# Mutating an antibody Fv against an Achromobacter GrlR family protein

A small, nonpolar alanine sat among the charged and polar side chains of the modelled binding site. It belonged to a surface built mostly of β-strands on the target, a GrlR family regulatory protein from Achromobacter. All structures and outcomes here were computed predictions, and none was checked by experiment.

Target sequence: MIDGLWHIRYVIAGTEFGGVIVVKDGRALGGDGGFIFTGTMQESEKNVVGELQVRQVMKSVAPAIRGLTDYKLKLAGNLSGNSIDIVGEIPSAPGVSLRIHATRHAE

Starting Fv: VH: QVELVQSGAEVKKPGESLKISCKGSGYTFTNSFLGWVRQAPGKGLEWMGIIFAFNSATRYSPSFQGQVTISADKSISTAYLQWSSLKASDTAMYYCATSGGLSLYFAYWGQGTLVTVSS VL: DIALTQPASVSGSPGQSITISCTGTSSAIGRDNYVSWYQQHPGKAPKLMIYDDSNRPSGVSNRFSGSKSGNTASLTISGLQAEDEADYYCSSYNFLKLPVVFGGGTKLTVL

Predicted complex (target, then binder):
Amino acid sequence: MIDGLWHIRYVIAGTEFGGVIVVKDGRALGGDGGFIFTGTMQESEKNVVGELQVRQVMKSVAPAIRGLTDYKLKLAGNLSGNSIDIVGEIPSAPGVSLRIHATRHAE
Amino acid sequence: QVELVQSGAEVKKPGESLKISCKGSGYTFTNSFLGWVRQAPGKGLEWMGIIFAFNSATRYSPSFQGQVTISADKSISTAYLQWSSLKASDTAMYYCATSGGLSLYFAYWGQGTLVTVSS
Amino acid sequence: DIALTQPASVSGSPGQSITISCTGTSSAIGRDNYVSWYQQHPGKAPKLMIYDDSNRPSGVSNRFSGSKSGNTASLTISGLQAEDEADYYCSSYNFLKLPVVFGGGTKLTVL
């Protein structure tokens, strides 16, 4: 259902970012060029919820959000086929919201 | 300035239908969960359910599943609670509440809508 | 059926500290749940006092503190004042189970 290898895309301050995440049995592991993502992603009746810890692992890669190098990301979205349309929220940065699009590339 | 403004008090008879509203402003309504909470006269708070305005997905308390319908119209930032057939036991104060985001605590509350159902 | 148990009432004198407990099963209060606390004065909507077990929202006095240990959450009010007389509700929340549940409430009387 939601298990698979996902490519993710999101925009912060006009700049597009991309990464990958693997979902298996409610666990989510992934990253981009300078950050890793670890946590949970689960689905029930096409509703997706998740919580990721996002941590910088390459100091030469500046955080997309100023000053945030280790933070929690709450996720909620809608699964449609091989796509998930996602809203993200960062509790440690109130008022920051992300729109994330995920596409499944492998099961 | 997050604000939740509810529709006015209602006086109804058993068997009538009702739809009450909660309009949100000052936050991104579509990116948030909104909950409905009942408080019968002299009683405690009871969670009825939540809606995610992004996709209209709902979760109901087991006590209220099948008893009410929660919906939203994101184009006007408004959530609804409705009954197809009211009972006298539906007499209560009804609150809408939200964190303003994806969290399930209730930081912001509407003023409440008093529903009175009597013969 | 998930339930949170609070004492029906507690009382204290001005200046004292009091603690209100909220107890549930491990599925209601534990590692996988967050707890929030609400204050409600007569005729008013509830007000969030504590969220995510121990965090205070902006504008809430530091006299209010929350904690969670085992299957019990606690709200502690230090330096008790007359305006603290109200009903207090705990709430537990988790997306993957029952998203939200409230305790039965505790009436705090300041003598």

H: and L: mark the binder's heavy and light chains, and target residues carry no prefix. Numbering is sequential along each chain.

In the starting model, that alanine, A76, was covered by H:F33 of CDR-H1, H:F52 of CDR-H2 and H:L102 of CDR-H3, while CDR-L3 rested on V49. Each design was made from the template, meaning the best design so far, beginning with this Fv.

## Design 1: H:F33I + H:L102Y

H:F33 lay against A76. H:L102 touched K74, L75, A76, V87 and E89, with a backbone hydrogen bond to E89. The mutant's predicted classification was strongly affinity-reducing.

No reliable pose emerged, and the template was kept. Tyrosine may have been too large for the leucine's place, or isoleucine a poor substitute for a ring over A76.

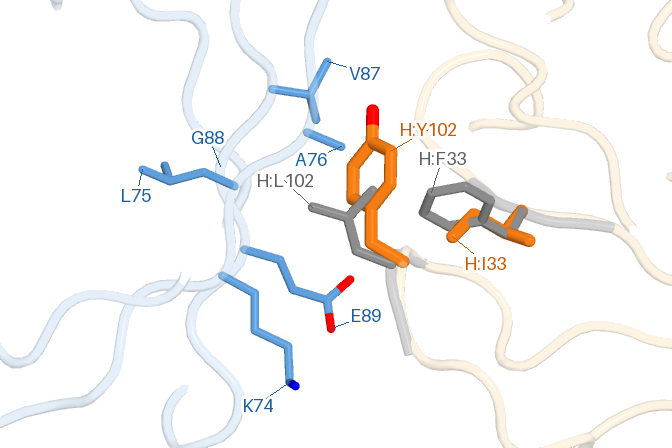
H:L102Y and H:F33I overlaid on the template's pose, with old side chains gray, new ones orange and target residues, including K74, A76, V87 and E89, blue. Only one of the repeated predictions is pictured each time, with dashes for its possible hydrogen bonds; the text follows the consensus of the predictions, so the two can differ.

## Design 2: H:F54P + L:L96M

H:F54 in CDR-H2 spanned D85, V87 and R99, and L:L96 in CDR-L3 touched Q42 and V49. Computed binding went down sharply for this pair.

The Fv could not be placed with confidence. Proline restricts the backbone and lacks phenylalanine's broad face, a plausible cost, though the methionine may have contributed.

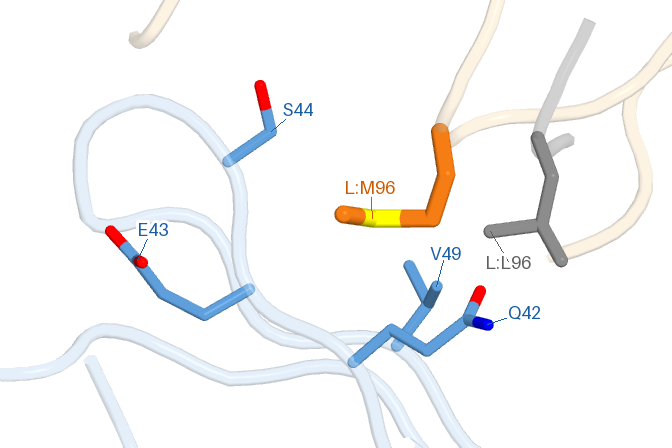
L:L96M beside Q42, S44 and V49.

## Design 3: H:F54G + H:S103T

H:F54 covered V87 and its charged neighbours, whereas H:S103 in CDR-H3 only grazed K74 and E89. My reading of the prediction was that these mutations greatly weakened binding.

The new contacts were uncertain. Glycine removed the ring entirely and probably loosened the loop, but its effect could not be separated from the threonine's.

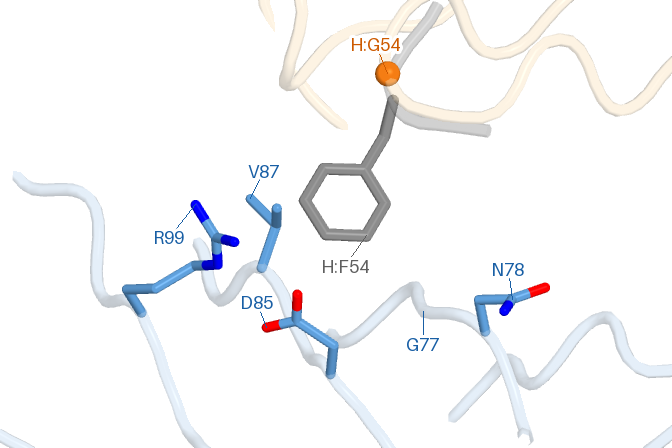
H:F54G in the template's pose, near N78, D85, V87 and R99.

## Design 4: H:F33N + H:A57L

H:F33 rested on A76, and H:A57 in CDR-H2 just reached N47. In this variant, predicted recognition of the target was far poorer.

The model settled on no dependable arrangement. A polar amide was probably a poor cover for the methyl group of A76, while the leucine's role remained unknown.

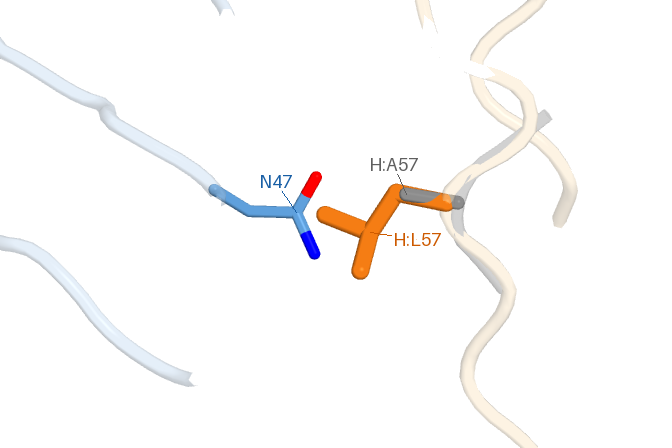
H:A57L next to N47, superimposed on the template's pose.

## Design 5: H:F33Y + H:A57F

The same positions changed again: H:F33 over A76, and H:A57 at the fringe of N47. This mutant was classed as strongly affinity-enhancing in the model and became the template.

H:Y33 kept the A76 contact, and H:F57 packed against N47. Elsewhere, H:N55 gained a hydrogen bond to N78, H:S103 gained one to K74, and L:L98 replaced L:F95 against V49. The larger ring at H:57 plausibly filled space beside the flat amide of N47, while tyrosine preserved an aromatic cover for A76. Neither mutation could be credited alone.

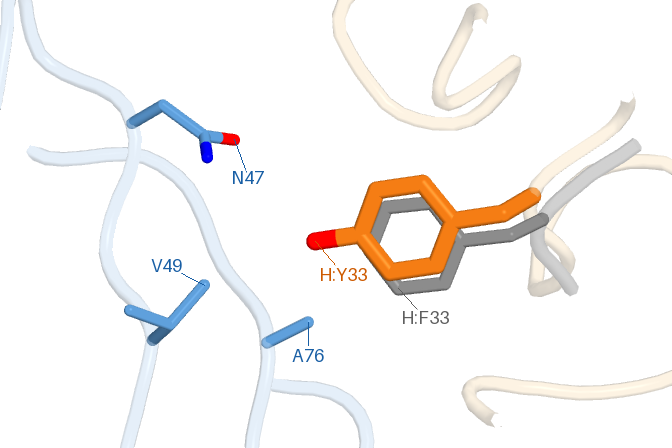
H:F33Y with N47, V49 and A76.

## Design 6: H:F57S + H:G101N

In the new template, H:F57 leaned on N47 and H:G101 in CDR-H3 brushed E89. Predicted binding fell steeply with these mutations.

No trustworthy pose was found. Serine probably gave up the packing on N47, and asparagine may have disturbed a loop shape that glycine allowed.

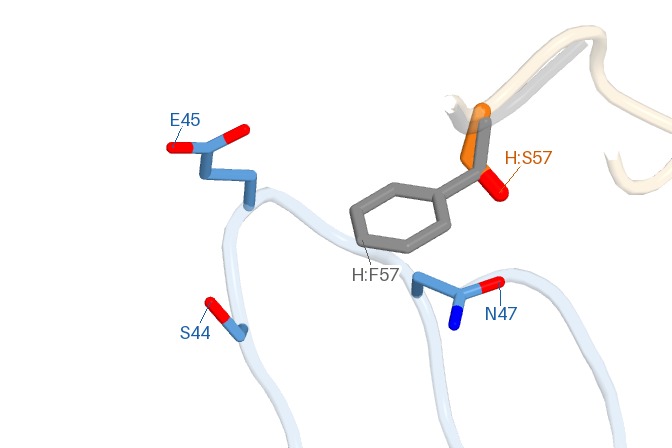
H:F57S laid onto the template's pose beside S44, E45 and N47.

## Design 7: H:Y33H + H:F54K

H:Y33 covered A76, and H:F54 lay across D85, V87 and R99. From the model, I expected this pair to weaken binding greatly.

The complex was left unresolved. Lysine might pair with D85, but it would also approach the positive R99 and offer V87 no ring. The smaller, more polar histidine may also have suited A76 less well.

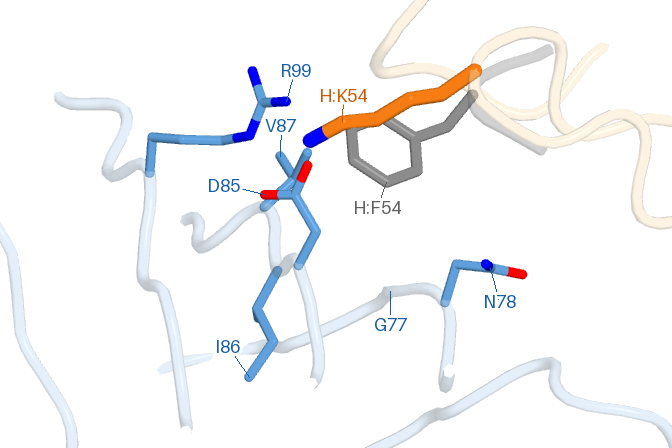
H:F54K in the template's pose, with N78, D85, V87 and R99.

## Design 8: H:N31Q + H:S103R

H:N31 in CDR-H1 touched V87, and H:S103 was hydrogen-bonded to K74. Modelled recognition of the target was much poorer in this variant.

Its placement was unreliable. A long, positive arginine beside K74 seemed a likely liability, although the extra length of glutamine could also have mattered.

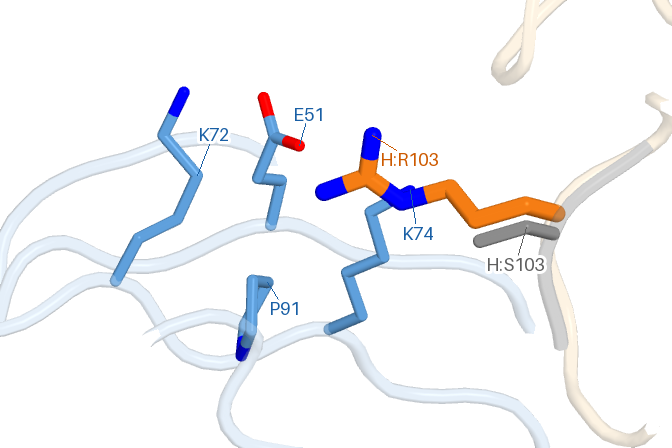
H:S103R overlaid on the template's pose, near E51, K72 and K74.

## Design 9: H:F57I + H:L102S

H:F57 met N47, while H:L102 nestled against K74, L75, A76 and E89 and made its backbone hydrogen bond. The prediction classified the mutant as severely affinity-reducing.

No contacts could be assigned with confidence. Serine could in principle keep a backbone bond, but would probably leave the leucine's nonpolar seat empty. Isoleucine also removed the flat face next to N47.

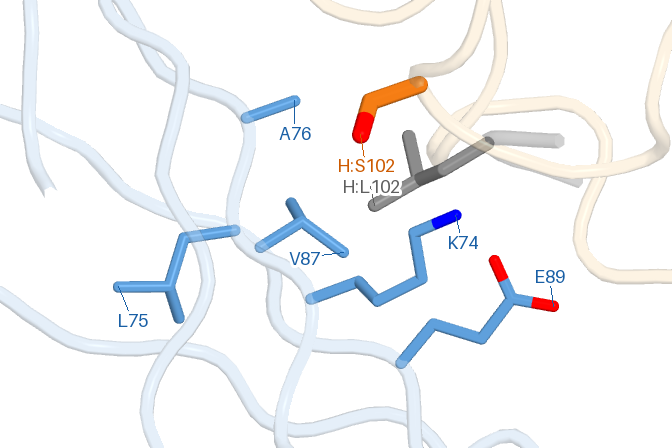
H:L102S among K74, L75, A76, V87 and E89.

## Design 10: H:N55T + H:F57Y

H:N55 in CDR-H2 hydrogen-bonded to N47 and N78 and lay against the latter, while H:F57 rested on N47. Computed binding dropped a long way.

H:T55 touched G77 and N78 without those hydrogen bonds, and H:Y57 stayed on N47. H:N31 gained a hydrogen bond to S97, and H:F52 reached V87. These gains apparently did not offset the lost amide bridge, the added tyrosine hydroxyl, or both.

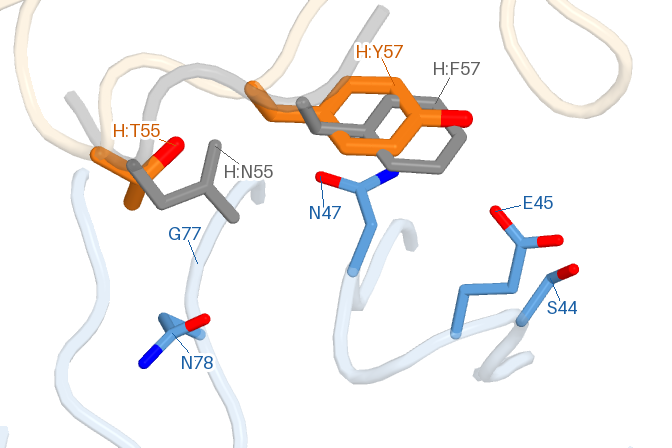
H:N55T and H:F57Y with E45, N47, G77 and N78.

## Design 11: H:F57A + L:V100N

H:F57 sat on N47, whereas L:V100 in CDR-L3 had no lasting target contact. I took the prediction to mean much weaker binding.

H:A57 scarcely reached N47, and L:N100 stayed off the target. L:L96 lost T40, L:F95 took V49 back from L:L98, and H:F52 gained V87. This partial reversal of design 5 suggested that the ring mattered, but the polar asparagine might also have unsettled CDR-L3.

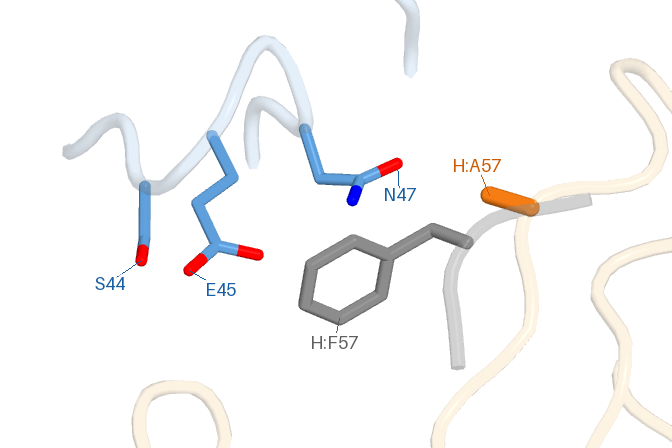
H:F57A beside S44, E45 and N47.

## Design 12: H:N55Y + L:L96D

H:N55 bridged N47 and N78, and L:L96 covered T40, V49 and G50. This variant was predicted to recognize the target far less well.

The model gave no convincing pose. Tyrosine probably could not reproduce the compact amide's hydrogen bonds, and aspartate would bring a charge to a largely nonpolar patch.

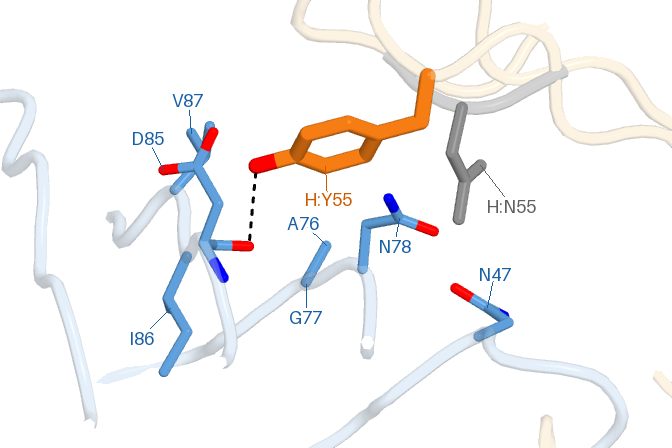
H:N55Y near N47, G77, N78 and D85.

## Design 13: H:F54L + H:F57A

H:F54 contacted D85, V87 and R99, and H:F57 contacted N47. The mutant's computed classification was strongly affinity-reducing.

Its binding geometry remained uncertain. Both replacements were nonpolar, which suggested that hydrophobicity alone was insufficient and that size or flatness mattered at one or both positions.

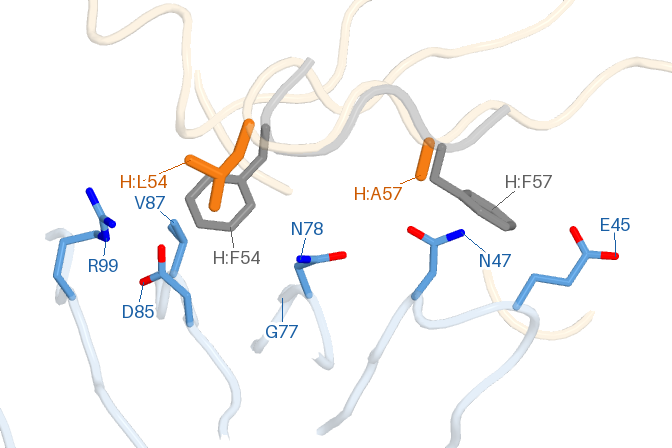
H:F54L and H:F57A with N47, D85, V87 and R99.

## Design 14: H:N31L + L:F95N

H:N31 lay on V87, and L:F95 in CDR-L3 lay on K74 and L75. Binding went down heavily in the prediction.

Without a credible pose, the cause stayed open. Leucine removed a polar group from CDR-H1, while asparagine took nonpolar surface away from the vicinity of L75.

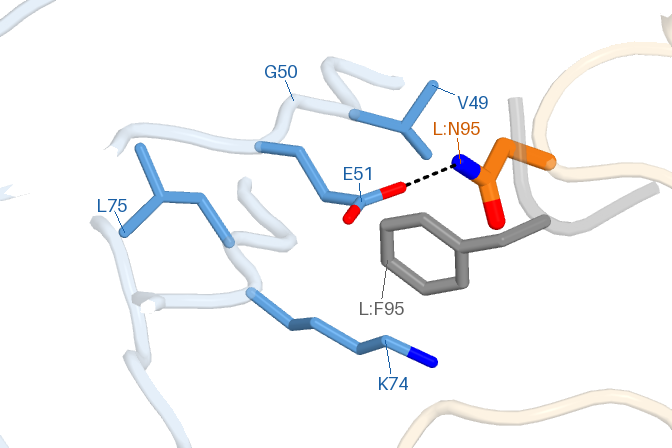
L:F95N near V49, E51, K74 and L75.

## Design 15: H:F57Y + H:G101R

H:F57 pressed on N47, and H:G101 made only glancing contact with E89. My expectation from the model was that the pair weakened binding severely.

H:Y57 kept N47, while H:R101 touched E89 and P94 and formed a salt bridge with E89. These contacts did not explain the loss. Replacing glycine may have strained CDR-H3, or the hydroxyl, also present in design 10, may have been unfavorable.

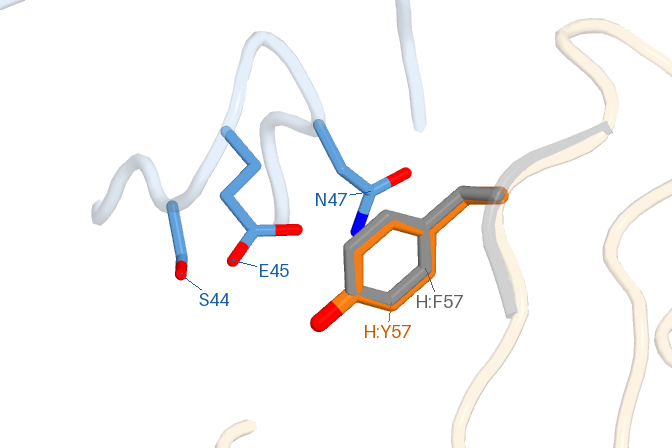
H:F57Y alongside S44, E45 and N47.

## Design 16: L:F95L + L:L98Y

Within CDR-L3, L:F95 touched K74 and L75, and L:L98 touched V49. Predicted recognition was essentially intact in this variant, and the template was not replaced.

L:L95 only skimmed V49, L:Y98 made no stable contact, and L:L96 exchanged G50 for Q42. The original contacts at the mutated positions therefore seemed dispensable, or were compensated by the rearrangement.

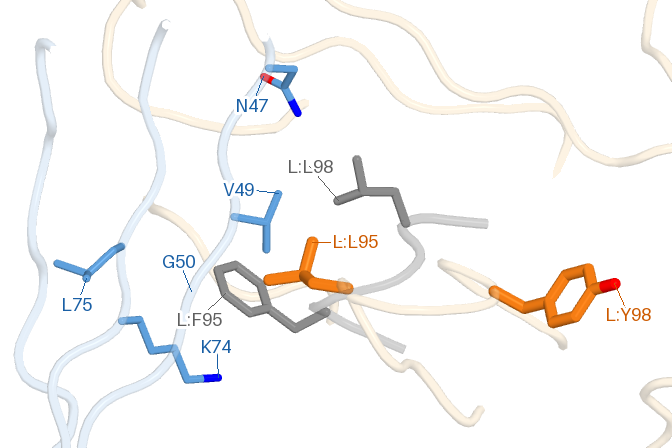
L:F95L and L:L98Y with V49, G50, K74 and L75.

## Design 17: H:N31P + H:G100H

H:N31 rested on V87, and H:G100 in CDR-H3 had no consistent target contact. The model classed this mutant as affinity-reducing, though less drastically than the earlier losses.

H:P31 still touched V87, and H:H100 did not engage the target, so the contacts offered no explanation. Adding a proline or removing a glycine could have altered loop conformation.

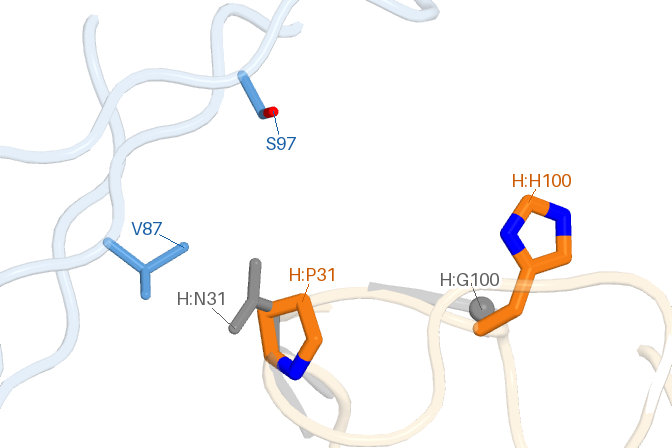
H:N31P and H:G100H with V87 and S97.

## Design 18: L:P99T + L:V100I

Neither L:P99 nor L:V100 in CDR-L3 was in sustained contact with the target. Predicted binding went up, and the pair was carried into the template.

L:T99 and L:I100 likewise stayed off the target. However, H:F54 now reached N78, H:S103 made a backbone hydrogen bond to E89, and L:L96 reached E51. The benefit was probably indirect, perhaps through the shape of CDR-L3 or its fit against the heavy chain, and could not be assigned to either mutation.

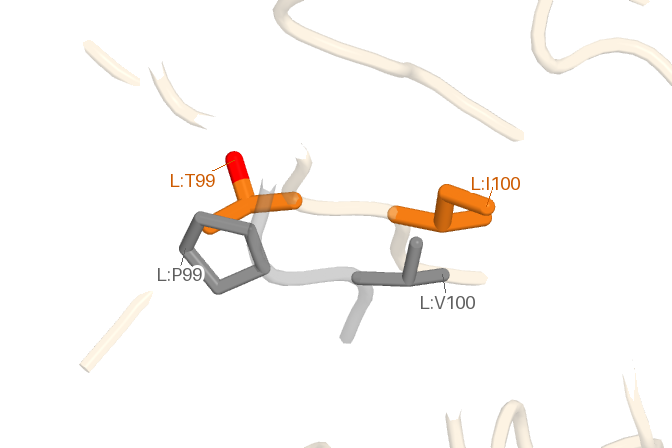
L:P99T and L:V100I, with no target residue near enough to be drawn.

## The final design

Design 18 was the best overall, carrying H:F33Y + H:A57F + L:P99T + L:V100I. Its predicted binding was far better than that of the starting Fv, and its interface was modelled with confidence.

Final Fv: VH: QVELVQSGAEVKKPGESLKISCKGSGYTFTNSYLGWVRQAPGKGLEWMGIIFAFNSFTRYSPSFQGQVTISADKSISTAYLQWSSLKASDTAMYYCATSGGLSLYFAYWGQGTLVTVSS VL: DIALTQPASVSGSPGQSITISCTGTSSAIGRDNYVSWYQQHPGKAPKLMIYDDSNRPSGVSNRFSGSKSGNTASLTISGLQAEDEADYYCSSYNFLKLTIVFGGGTKLTVL

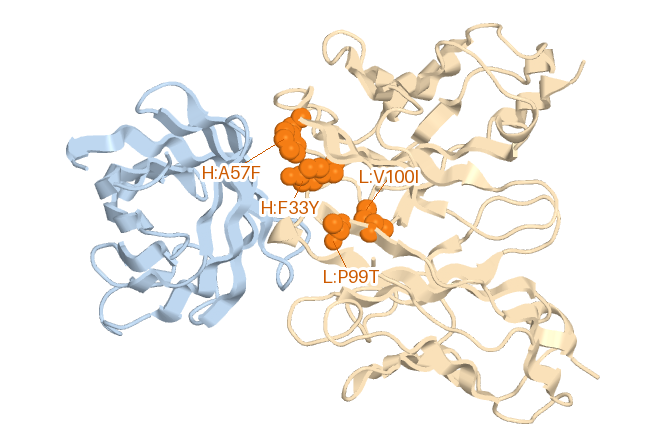
The whole final complex, with the target pale blue, the binder pale orange and side chains that differ from the start as orange spheres.

## What the predictions favored

Mutations always came in pairs, so preferences at single positions remained inferences. At the centre, the predictions favored aromatic rings over A76, supplied by H:Y33 and H:F52. They also favored a leucine at H:102, lying between K74–A76 and V87–E89 with a backbone hydrogen bond to E89. Phenylalanine suited both H:54, across N78, D85, V87 and R99, and H:57, against N47.

Small polar side chains complemented this packing: H:N55 bridged N47 and N78, H:S103 bonded to K74 and E89, and H:N31 rested on V87. In the light chain, nonpolar L:L96 covered the patch around V49, while L:Y34 hydrogen-bonded to E51 and K72, and L:Y93 to K74. L:95 and L:98 tolerated leucine and tyrosine together, and L:T99 with L:I100 helped from outside the interface.

The predictions disfavored designs that removed the rings at H:33, H:54 or H:57, resized H:L102, replaced H:N31 or H:N55, put a charge at H:103 or L:96, or substituted the CDR-H3 glycines. Extra contacts were no guarantee of improvement, since even a new salt bridge accompanied a large loss in predicted binding.